# Reading an antibody interface with a bacterial acetyltransferase

One glutamate, on a helix of a bacterial acetyltransferase, meets all three heavy-chain binding loops of the antibody Fv studied here. The enzyme is our target, and we follow a ranked series of Fv variants against it.

Target: MTDLRFDFIDPRHPLYEGELELRFRVLREPLGHAREDVKFPFENESLHLVAHAGGVVQGCVLFNPEDAHSGRLFQMAVLPSLQGKGLGAKLVRALEDELRKRGFRHVHLHARAPVVPFYERLGYAVYDEPFVEVGIPHRHMQRDL

Starting Fv: VH: QVQLQESGPGLVKPSETLSLTCTVSGFSVFLLGWHWVRQAPGKGLEWLGVIFSNGDTIYNTPFTSRLTISVDTSKNQFSLKLSSVTAADTAVYYCARSNDGALRHWGQGTLVTVSS VL: EIVLTQSPDFQSVTPKEKVTITCRASQSVLKYLHWYQQKPDQSPKLLIKHASTLASGIPSRFSGSGSGTDFTLTINSLEAEDAATYYCQQSGKDPFTFGQGTKLEIK

Here is the predicted structure of the unmutated complex.
């Protein structure tokens, strides 16, 4: 992974199609969902952070502002061949740095149960009851920035 | 707390341009989707359009030739211009901010009357 | 463009009754259907987002259900302050559209 870059993009950016493909392959395809289930109607309302090298999107994370100081992190995805190598943590920290600059102080997310320890190591804490989303056990997690 | 406030002339002559500004406080206008919605007296809600932080706009079909939505990030404002107005454009105009596609925050609305 | 058709247009209701309002979309909007309450001379207020998620500060007597094309807003045990006009709105496909509204009055 030489020359890895982190850039905020929007749906007009050339890397956006690669972001969608990554989100499909990591988040939807394993569940048997269709490609049309990848896009949210609110893609333009979200911050999109991509990690990329040589025009290839290797990881992404999105953020949806909810009020002046808080919002939701979602659509965290890393190419399977690159998982476990710290890219996810770098994405979350780079997003958080930008969110602090923009005046955000609180982030929450829905974590699939197996990845709760990942977010705990980044300073997120579980709250509320477990729940099921898209047929998978999830936990609510949050952090003050 | 996020607050939106519409401002502009309450009376516009037919064939002229209706111009409104929404001033946003408690949140940066740079980030999200910023909408205009209107309601003619005694009628339902009509979505006019949205502008996003990257400058992209989506306009409701009847308004594509007459409507311009713009943003001024230095003033934390976004604006509506509707050209060639008629009496049918008399309405209360609301600015709103979307959250996950839902219109979470609304201004209090401003009545614009189109009359000679 | 997706047309949202609400039913009924108008209903006169007794306090404590269960009230059901429907919204039918001309094409699937998945879960991206939202409900608003508007009282006279006020801005609309978000009640339900994404078909069934109660907005912050909204009483639990309000609930929503449905997906795809058929959606329902339910008010369990109506209160006098619930007299208002109710709108559905979709964000599943551009442009955003509203239903024509349902006016509830208290008997």
């Amino acid at each position: 992974m030489t020359d890895l870059r982190f850039d905020f993009i929007d749906p007009r950016h050339p890397l956006y199609e690669g972001e969608l493909e990554l989100r499909f392959r990591v988040l939807r395809e394993p569940l048997g969902h269709a490609r049309e289930d990848v896009k949210f109607p609110f893609e333009n309302e979200s911050l999109h952070l991509v990690a990329h090298a040589g025009g290839v999107v290797q990881g992404c994370v999105l953020f949806n502002p909810e009020d002046a100081h808080s919002g939701r992190l979602f659509q965290m995805a890393v190419l399977p061949s690159l998982q476990g190598k710290g890219l996810g943590a770098k994405l979350v920290r780079a997003l958080e740095d930008e969110l602090r600059k923009r005046g955000f102080r609180h982030v929450h997310l829905h974590a699939r149960a197996p990845v709760v320890p990942f977010y705990e190591r980044l300073g997120y804490a579980v709250y509320d009851e477990p729940f099921v989303e898209v047929g998978i056990p999830h936990r609510h997690m949050q952090r003050d920035l | 707390q996020v607050q939106l406030q519409e401002s502009g002339p309450g009376l516009v002559k037919p064939s002229e341009t209706l111009s409104l500004t929404c001033t946003v406080s408690g949140f940066s206008v740079f980030l999200l989707g910023w909408h205009w919605v209107r309601q003619a007296p005694g009628k339902g809600l009509e979505w006019l359009g949205v502008i996003f932080s990257n400058g992209d706009t989506i306009y409701n079909t009847p308004f594509t030739s007459r409507l311009t939505i713009s943003v001024d990030t230095s003033k934390n404002q976004f604006s509506l211009k509707l050209s060639s107005v008629t009496a049918a454009d008399t309405a209360v105009y609301y600015c709103a901010r979307s959250n996950d596609g839902a219109l979470r925050h609304w201004g209090q609305g401003t009545l614009v009357t189109v009359s000679s | 463009e997706i047309v949202l058709t609400q039913s009924p247009d108008f209903q006169s209701v007794t306090p404590k009754e269960k009230v059901t309002i429907t919204c039918r979309a001309s094409q699937s909007v998945l879960k991206y259907l939202h409900w608003y309450q508007q009282k006279p001379d006020q801005s609309p207020k978000l009640l339900i987002k994404h078909a069934s998620t109660l907005a912050s500060g909204i009483p639990s007597r309000f609930s929503g259900s449905g997906s795809g094309t058929d959606f329902t807003l339910t008010i369990n045990s109506l209160e006098a302050e619930d007299a208002a006009t109710y709108y559905c709105q979709q964000s599943g496909k551009d442009p955003f559209t509203f239903g024509q509204g349902t006016k509830l009055e208290i008997k």

Numbering runs sequentially along each chain, without an antibody scheme. The glutamate is target Glu45, and the site also includes the target's nonpolar Pro41 and Phe42, its charged Asp10 and Arg12, and its stretch from Asn64 to Ala68.

All structures and effects on binding come from computation, and none is measured. Each step makes one substitution in the parent, meaning the best design so far.

## 1. Heavy-chain phenylalanine 52 to tyrosine

Changing phenylalanine 52 to tyrosine in CDR-H2 is predicted to be advantageous. Both rings rest against target Asn44 and Glu45, while heavy-chain Asn54 loses a hydrogen bond to target Asp10. A hydroxyl may suit this polar patch, though the contacts do not explain the gain. Tyr52 is carried forward.

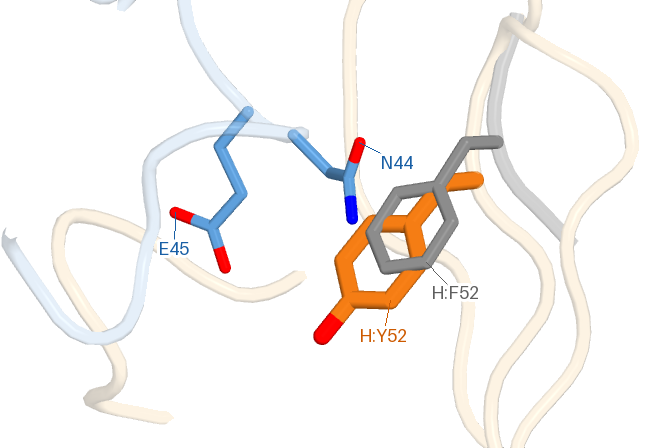
Heavy-chain phenylalanine 52 to tyrosine, with the old side chain gray, the new one orange, and target Asn44 and Glu45 blue. Each close-up shows one of several predicted models, with close polar atoms joined by dashes; a bond that most other predictions lack is treated as absent in the text.

## 2. Heavy-chain tyrosine 52 to serine

At the same position, tyrosine 52 to serine is predicted to be severely damaging. Without the ring that lies against target Asn44 and Glu45, the Fv cannot be placed reliably. Serine keeps a hydroxyl, so the ring's bulk and reach are probably what it lacks. Tyr52 stays.

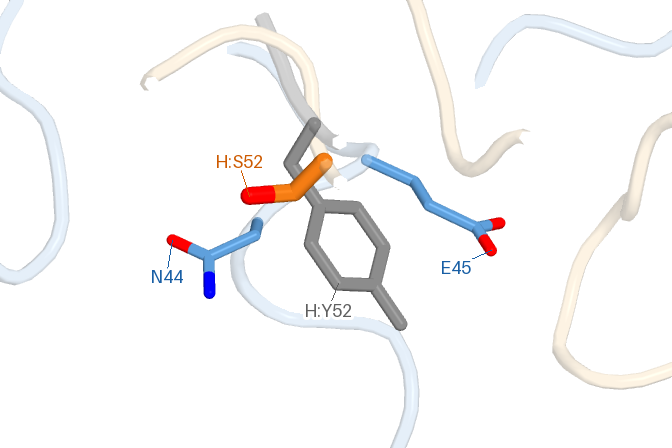
Heavy-chain tyrosine 52 to serine, beside target Asn44 and Glu45.

## 3. Light-chain tyrosine 32 to aspartate

In CDR-L1, tyrosine 32 to aspartate is predicted to be highly damaging. The parent's ring leans on target Pro41, whereas the variant yields no trustworthy arrangement of the complex. A short, charged side chain is plausibly a poor partner for proline's nonpolar ring. The parent is unchanged.

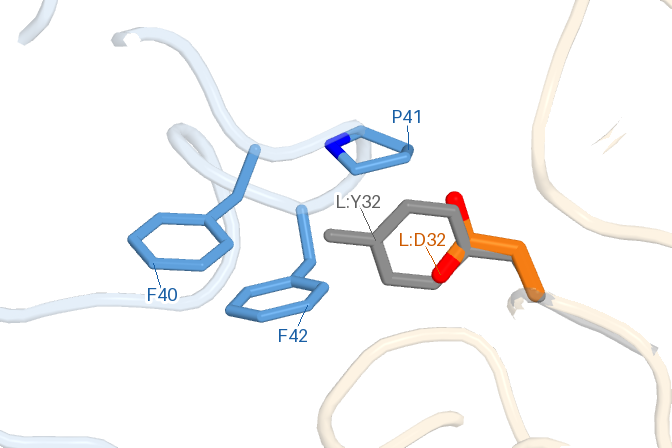
Light-chain tyrosine 32 to aspartate, overlaid on the parent's pose near target Phe40, Pro41 and Phe42.

## 4. Heavy-chain aspartate 100 to serine

The CDR-H3 substitution of aspartate 100 to serine is predicted to be tolerated, ranking about level with the parent. Both residues touch target Phe42 and hydrogen-bond to target Asn64 and, through the backbone, Glu45. Serine gives up a salt bridge with target Arg72 but also escapes the like charges of target Glu45 and Glu66, and these effects may cancel. The parent keeps Asp100.

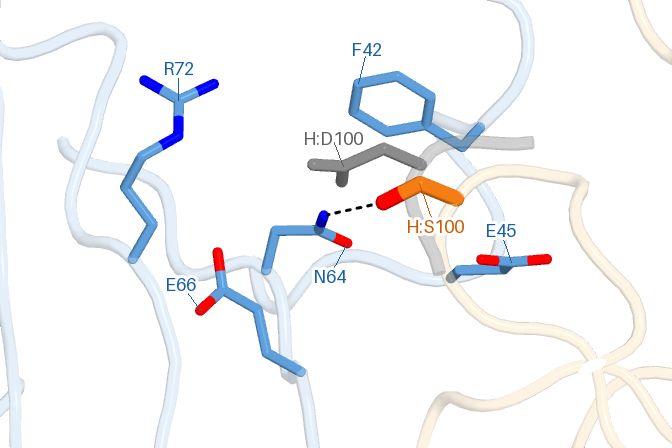
Heavy-chain aspartate 100 to serine, among target Phe42, Glu45, Asn64, Glu66 and Arg72.

## 5. Light-chain tyrosine 32 to isoleucine

Taking tyrosine 32 to isoleucine is predicted to be very damaging. The parent's contact with target Pro41 gives way to a complex too uncertain to interpret. Since both aspartate and isoleucine fare badly, nonpolar character alone seems insufficient, and a flat aromatic face may be what suits the proline. Tyr32 remains.

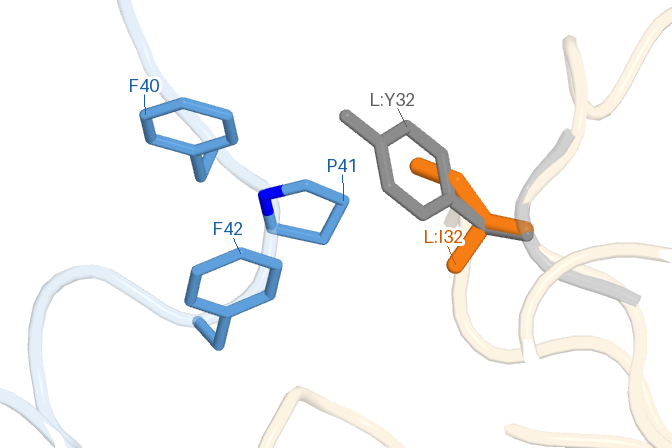
Light-chain tyrosine 32 to isoleucine, superimposed on the parent's pose with target Phe40, Pro41 and Phe42.

## 6. Heavy-chain aspartate 56 to lysine

A charge reversal in CDR-H2, aspartate 56 to lysine, is predicted to be neutral. Aspartate forms a salt bridge with target Arg12, while lysine only grazes target Arg12 and Asn44. The bridge apparently contributes little, as often happens when water competes for charged groups. Asp56 is retained.

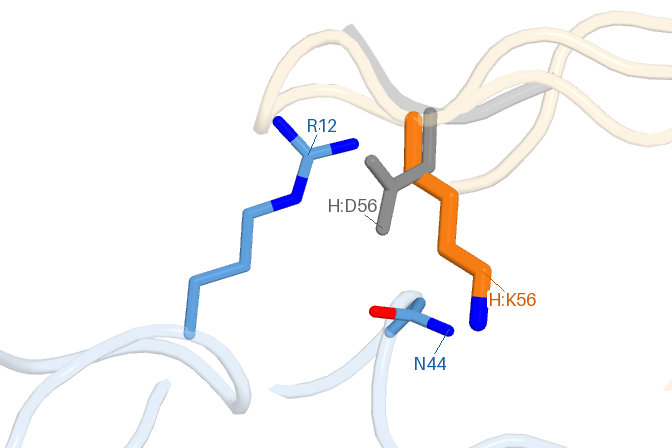
Heavy-chain aspartate 56 to lysine, near target Arg12 and Asn44.

## 7. Heavy-chain aspartate 100 to glutamate

Lengthening aspartate 100 to glutamate is predicted to be strongly advantageous. On the target, glutamate preserves the contact with Phe42, the hydrogen bonds with Glu45 and Asn64, and the salt bridge with Arg72. It adds packing against Asn64, and its charge no longer sits close to Glu45, although Glu66 is still near.

The extra methylene probably lets the carboxylate pair with the arginine at a lower cost in repulsion. This variant becomes the parent.

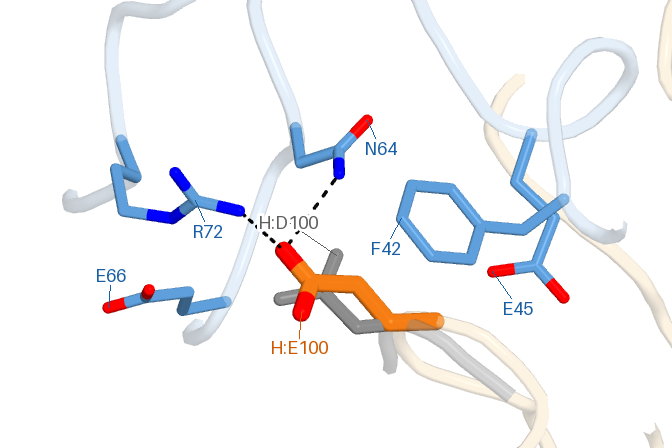
Heavy-chain aspartate 100 to glutamate, with target Phe42, Glu45, Asn64, Glu66 and Arg72.

## 8. Heavy-chain aspartate 56 to proline

Converting aspartate 56 to proline is predicted to be tolerated, with no real gain. Packing and charge pairing with target Arg12 are exchanged for a contact with target Asn44. Even proline's restricted backbone seems to fit this part of CDR-H2. The substitution is not carried forward.

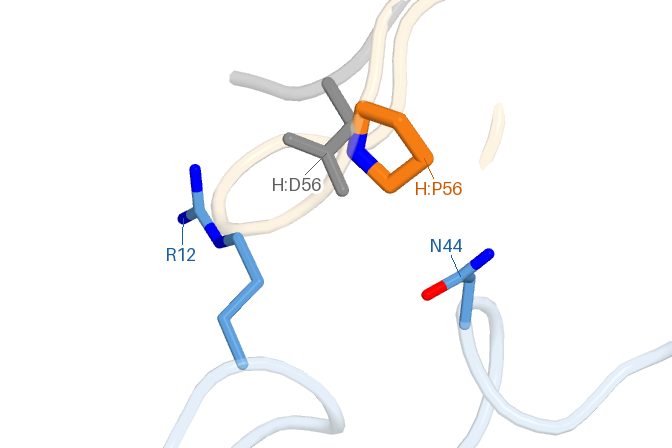
Heavy-chain aspartate 56 to proline, alongside target Arg12 and Asn44.

## 9. Heavy-chain leucine 32 to glycine

Trimming leucine 32 to glycine in CDR-H1 is predicted to be advantageous. Leucine sits against target Pro65, whereas glycine merely brushes target Asn44 and Glu45. Neighbouring heavy-chain Leu31 leaves target Arg102 and settles against target Leu47 and Pro65.

Further away, heavy-chain Asp56 gains a hydrogen bond to target Asn44, and heavy-chain Glu100 loses one to target Asn64 while moving clear of target Glu66. Removing a side chain may give the loops room to seat better. Gly32 joins the parent.

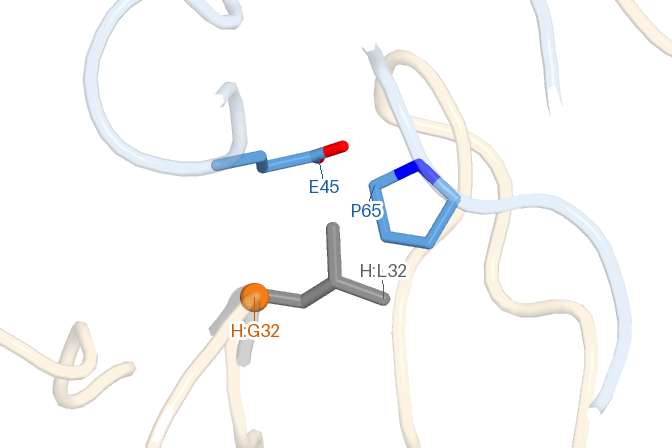
Heavy-chain leucine 32 to glycine, near target Glu45 and Pro65.

## 10. Heavy-chain glutamate 100 to serine

Shortening glutamate 100 to serine is predicted to be severely damaging. Serine still touches target Phe42 and hydrogen-bonds with target Glu45 and Asn64, but the packing against Asn64 and the salt bridge to target Arg72 disappear. So does a bridge between light-chain Lys31 and target Glu133.

Serine matches aspartate in step 4, yet here it displaces a longer acid that seems much better placed. A substitution's cost depends on what it replaces. Glu100 stays.

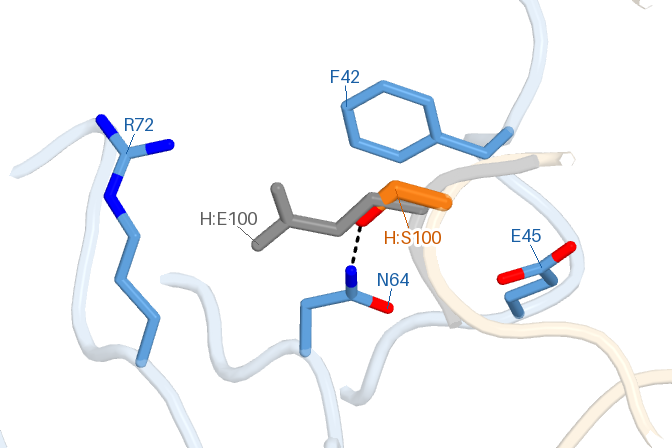
Heavy-chain glutamate 100 to serine, with target Phe42, Glu45, Asn64 and Arg72.

## 11. Heavy-chain aspartate 56 to isoleucine

For aspartate 56 to isoleucine, the predicted effect is neutral. Isoleucine lies against target Arg12, giving up aspartate's salt bridge there and its hydrogen bond to target Asn44. With lysine, proline and isoleucine all tolerated, this position appears to ask for no particular chemistry. The parent stands.

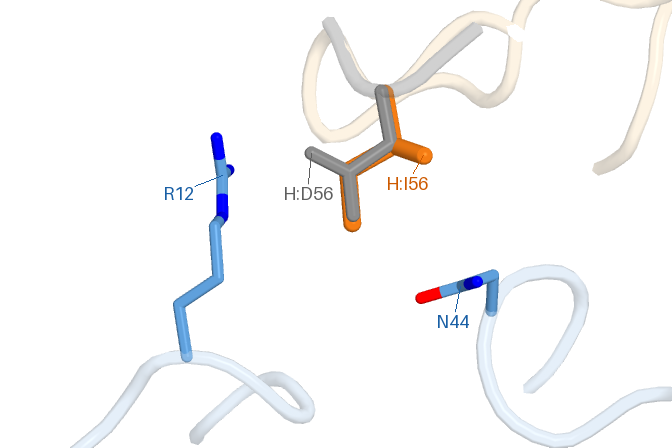
Heavy-chain aspartate 56 to isoleucine, beside target Arg12 and Asn44.

## 12. Light-chain glycine 92 to threonine

In CDR-L3, glycine 92 to threonine is predicted to be tolerated, with little change either way. Both residues make only glancing contact with target Pro41, so the added atoms probably have little to engage. Heavy-chain Asp56 loses its hydrogen bond to target Asn44 at no evident cost. Gly92 is kept.

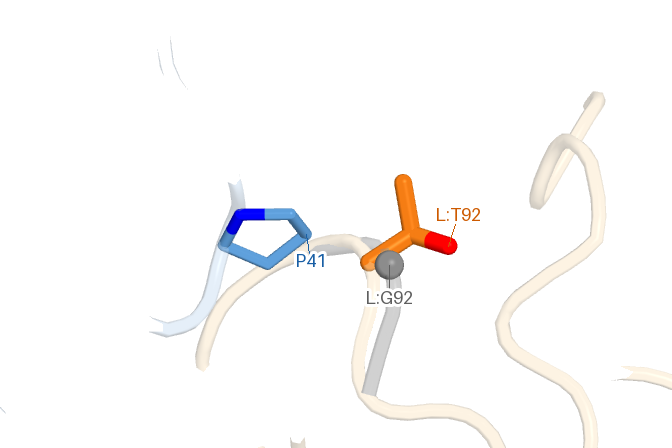
Light-chain glycine 92 to threonine, near target Pro41.

## 13. Light-chain histidine 50 to phenylalanine

Switching histidine 50 to phenylalanine in CDR-L2 is predicted to be damaging. Either ring scarcely reaches target Phe42, so direct contact does not explain the decline. The harm may be indirect, since heavy-chain Asp56, Arg97 and Glu100 lose hydrogen bonds with target Asn44, Pro65 and Asn64, respectively. The parent retains His50.

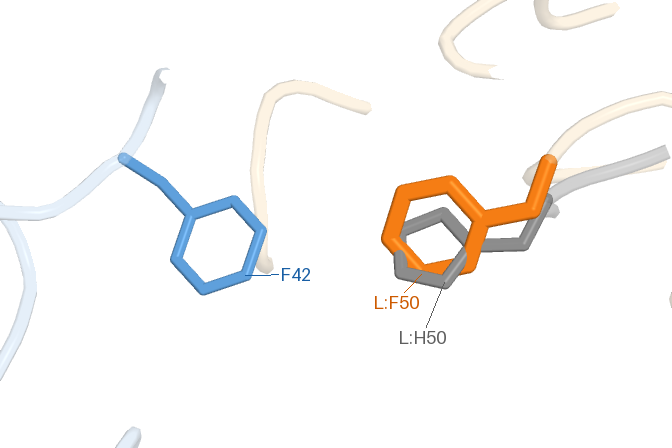
Light-chain histidine 50 to phenylalanine, next to target Phe42.

## 14. Heavy-chain glycine 101 to arginine

Enlarging glycine 101 to arginine in CDR-H3 is predicted to be damaging. Arginine keeps glycine's backbone hydrogen bond to target Glu45, lies along target Pro41 and Phe42, and bonds to the proline's backbone.

However, heavy-chain Asn99 loses its hydrogen bond to target Asn64, and heavy-chain Glu100 changes how it bonds to that residue. The bulk may disturb the loop by more than the new contacts repay. Gly101 remains.

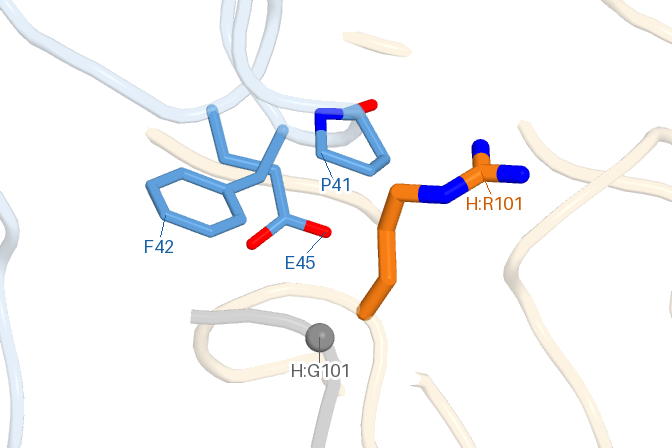
Heavy-chain glycine 101 to arginine, with target Pro41, Phe42 and Glu45.

## 15. Heavy-chain glycine 55 to tryptophan

The CDR-H2 substitution of glycine 55 to tryptophan is predicted to be neutral. Both residues only skim target Arg12, which suggests that the large ring lies mostly outside the interface. The parent keeps Gly55.

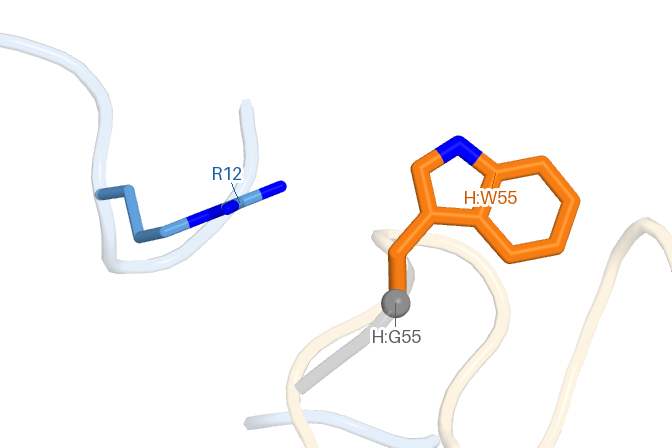
Heavy-chain glycine 55 to tryptophan, near target Arg12.

## What the target asks of a binder

The best design is the parent from step 9, carrying heavy-chain Tyr52, Glu100 and Gly32. Together these substitutions are predicted to be strongly advantageous over the start, and the interface is modelled with confidence.

Final Fv: VH: QVQLQESGPGLVKPSETLSLTCTVSGFSVFLGGWHWVRQAPGKGLEWLGVIYSNGDTIYNTPFTSRLTISVDTSKNQFSLKLSSVTAADTAVYYCARSNEGALRHWGQGTLVTVSS VL: EIVLTQSPDFQSVTPKEKVTITCRASQSVLKYLHWYQQKPDQSPKLLIKHASTLASGIPSRFSGSGSGTDFTLTINSLEAEDAATYYCQQSGKDPFTFGQGTKLEIK

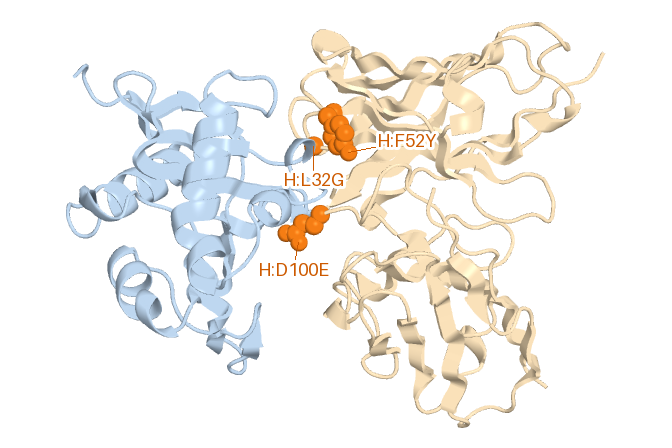
The whole final complex, with the target pale blue, the Fv pale orange, and side chains that differ from the start as orange spheres.

The predictions favor a CDR-H3 that hydrogen-bonds to target Glu45 and the stretch from Asn64 to Glu66, with a long acid at heavy-chain position 100 reaching target Arg72. They also favor two tyrosines: heavy-chain Tyr52 against target Asn44 and Glu45, and light-chain Tyr32 against target Pro41 and Phe42. Glycine is preferred to leucine at heavy-chain position 32, beside a nonpolar Leu31 that covers target Leu47, Pro65 and Phe104.

Heavy-chain positions 55 and 56 and light-chain position 92 accept the substitutions tried without gaining from them. The changes to avoid, on these predictions, are removing either tyrosine ring, shortening heavy-chain Glu100, putting bulky arginine in place of heavy-chain Gly101, and exchanging light-chain His50 for phenylalanine.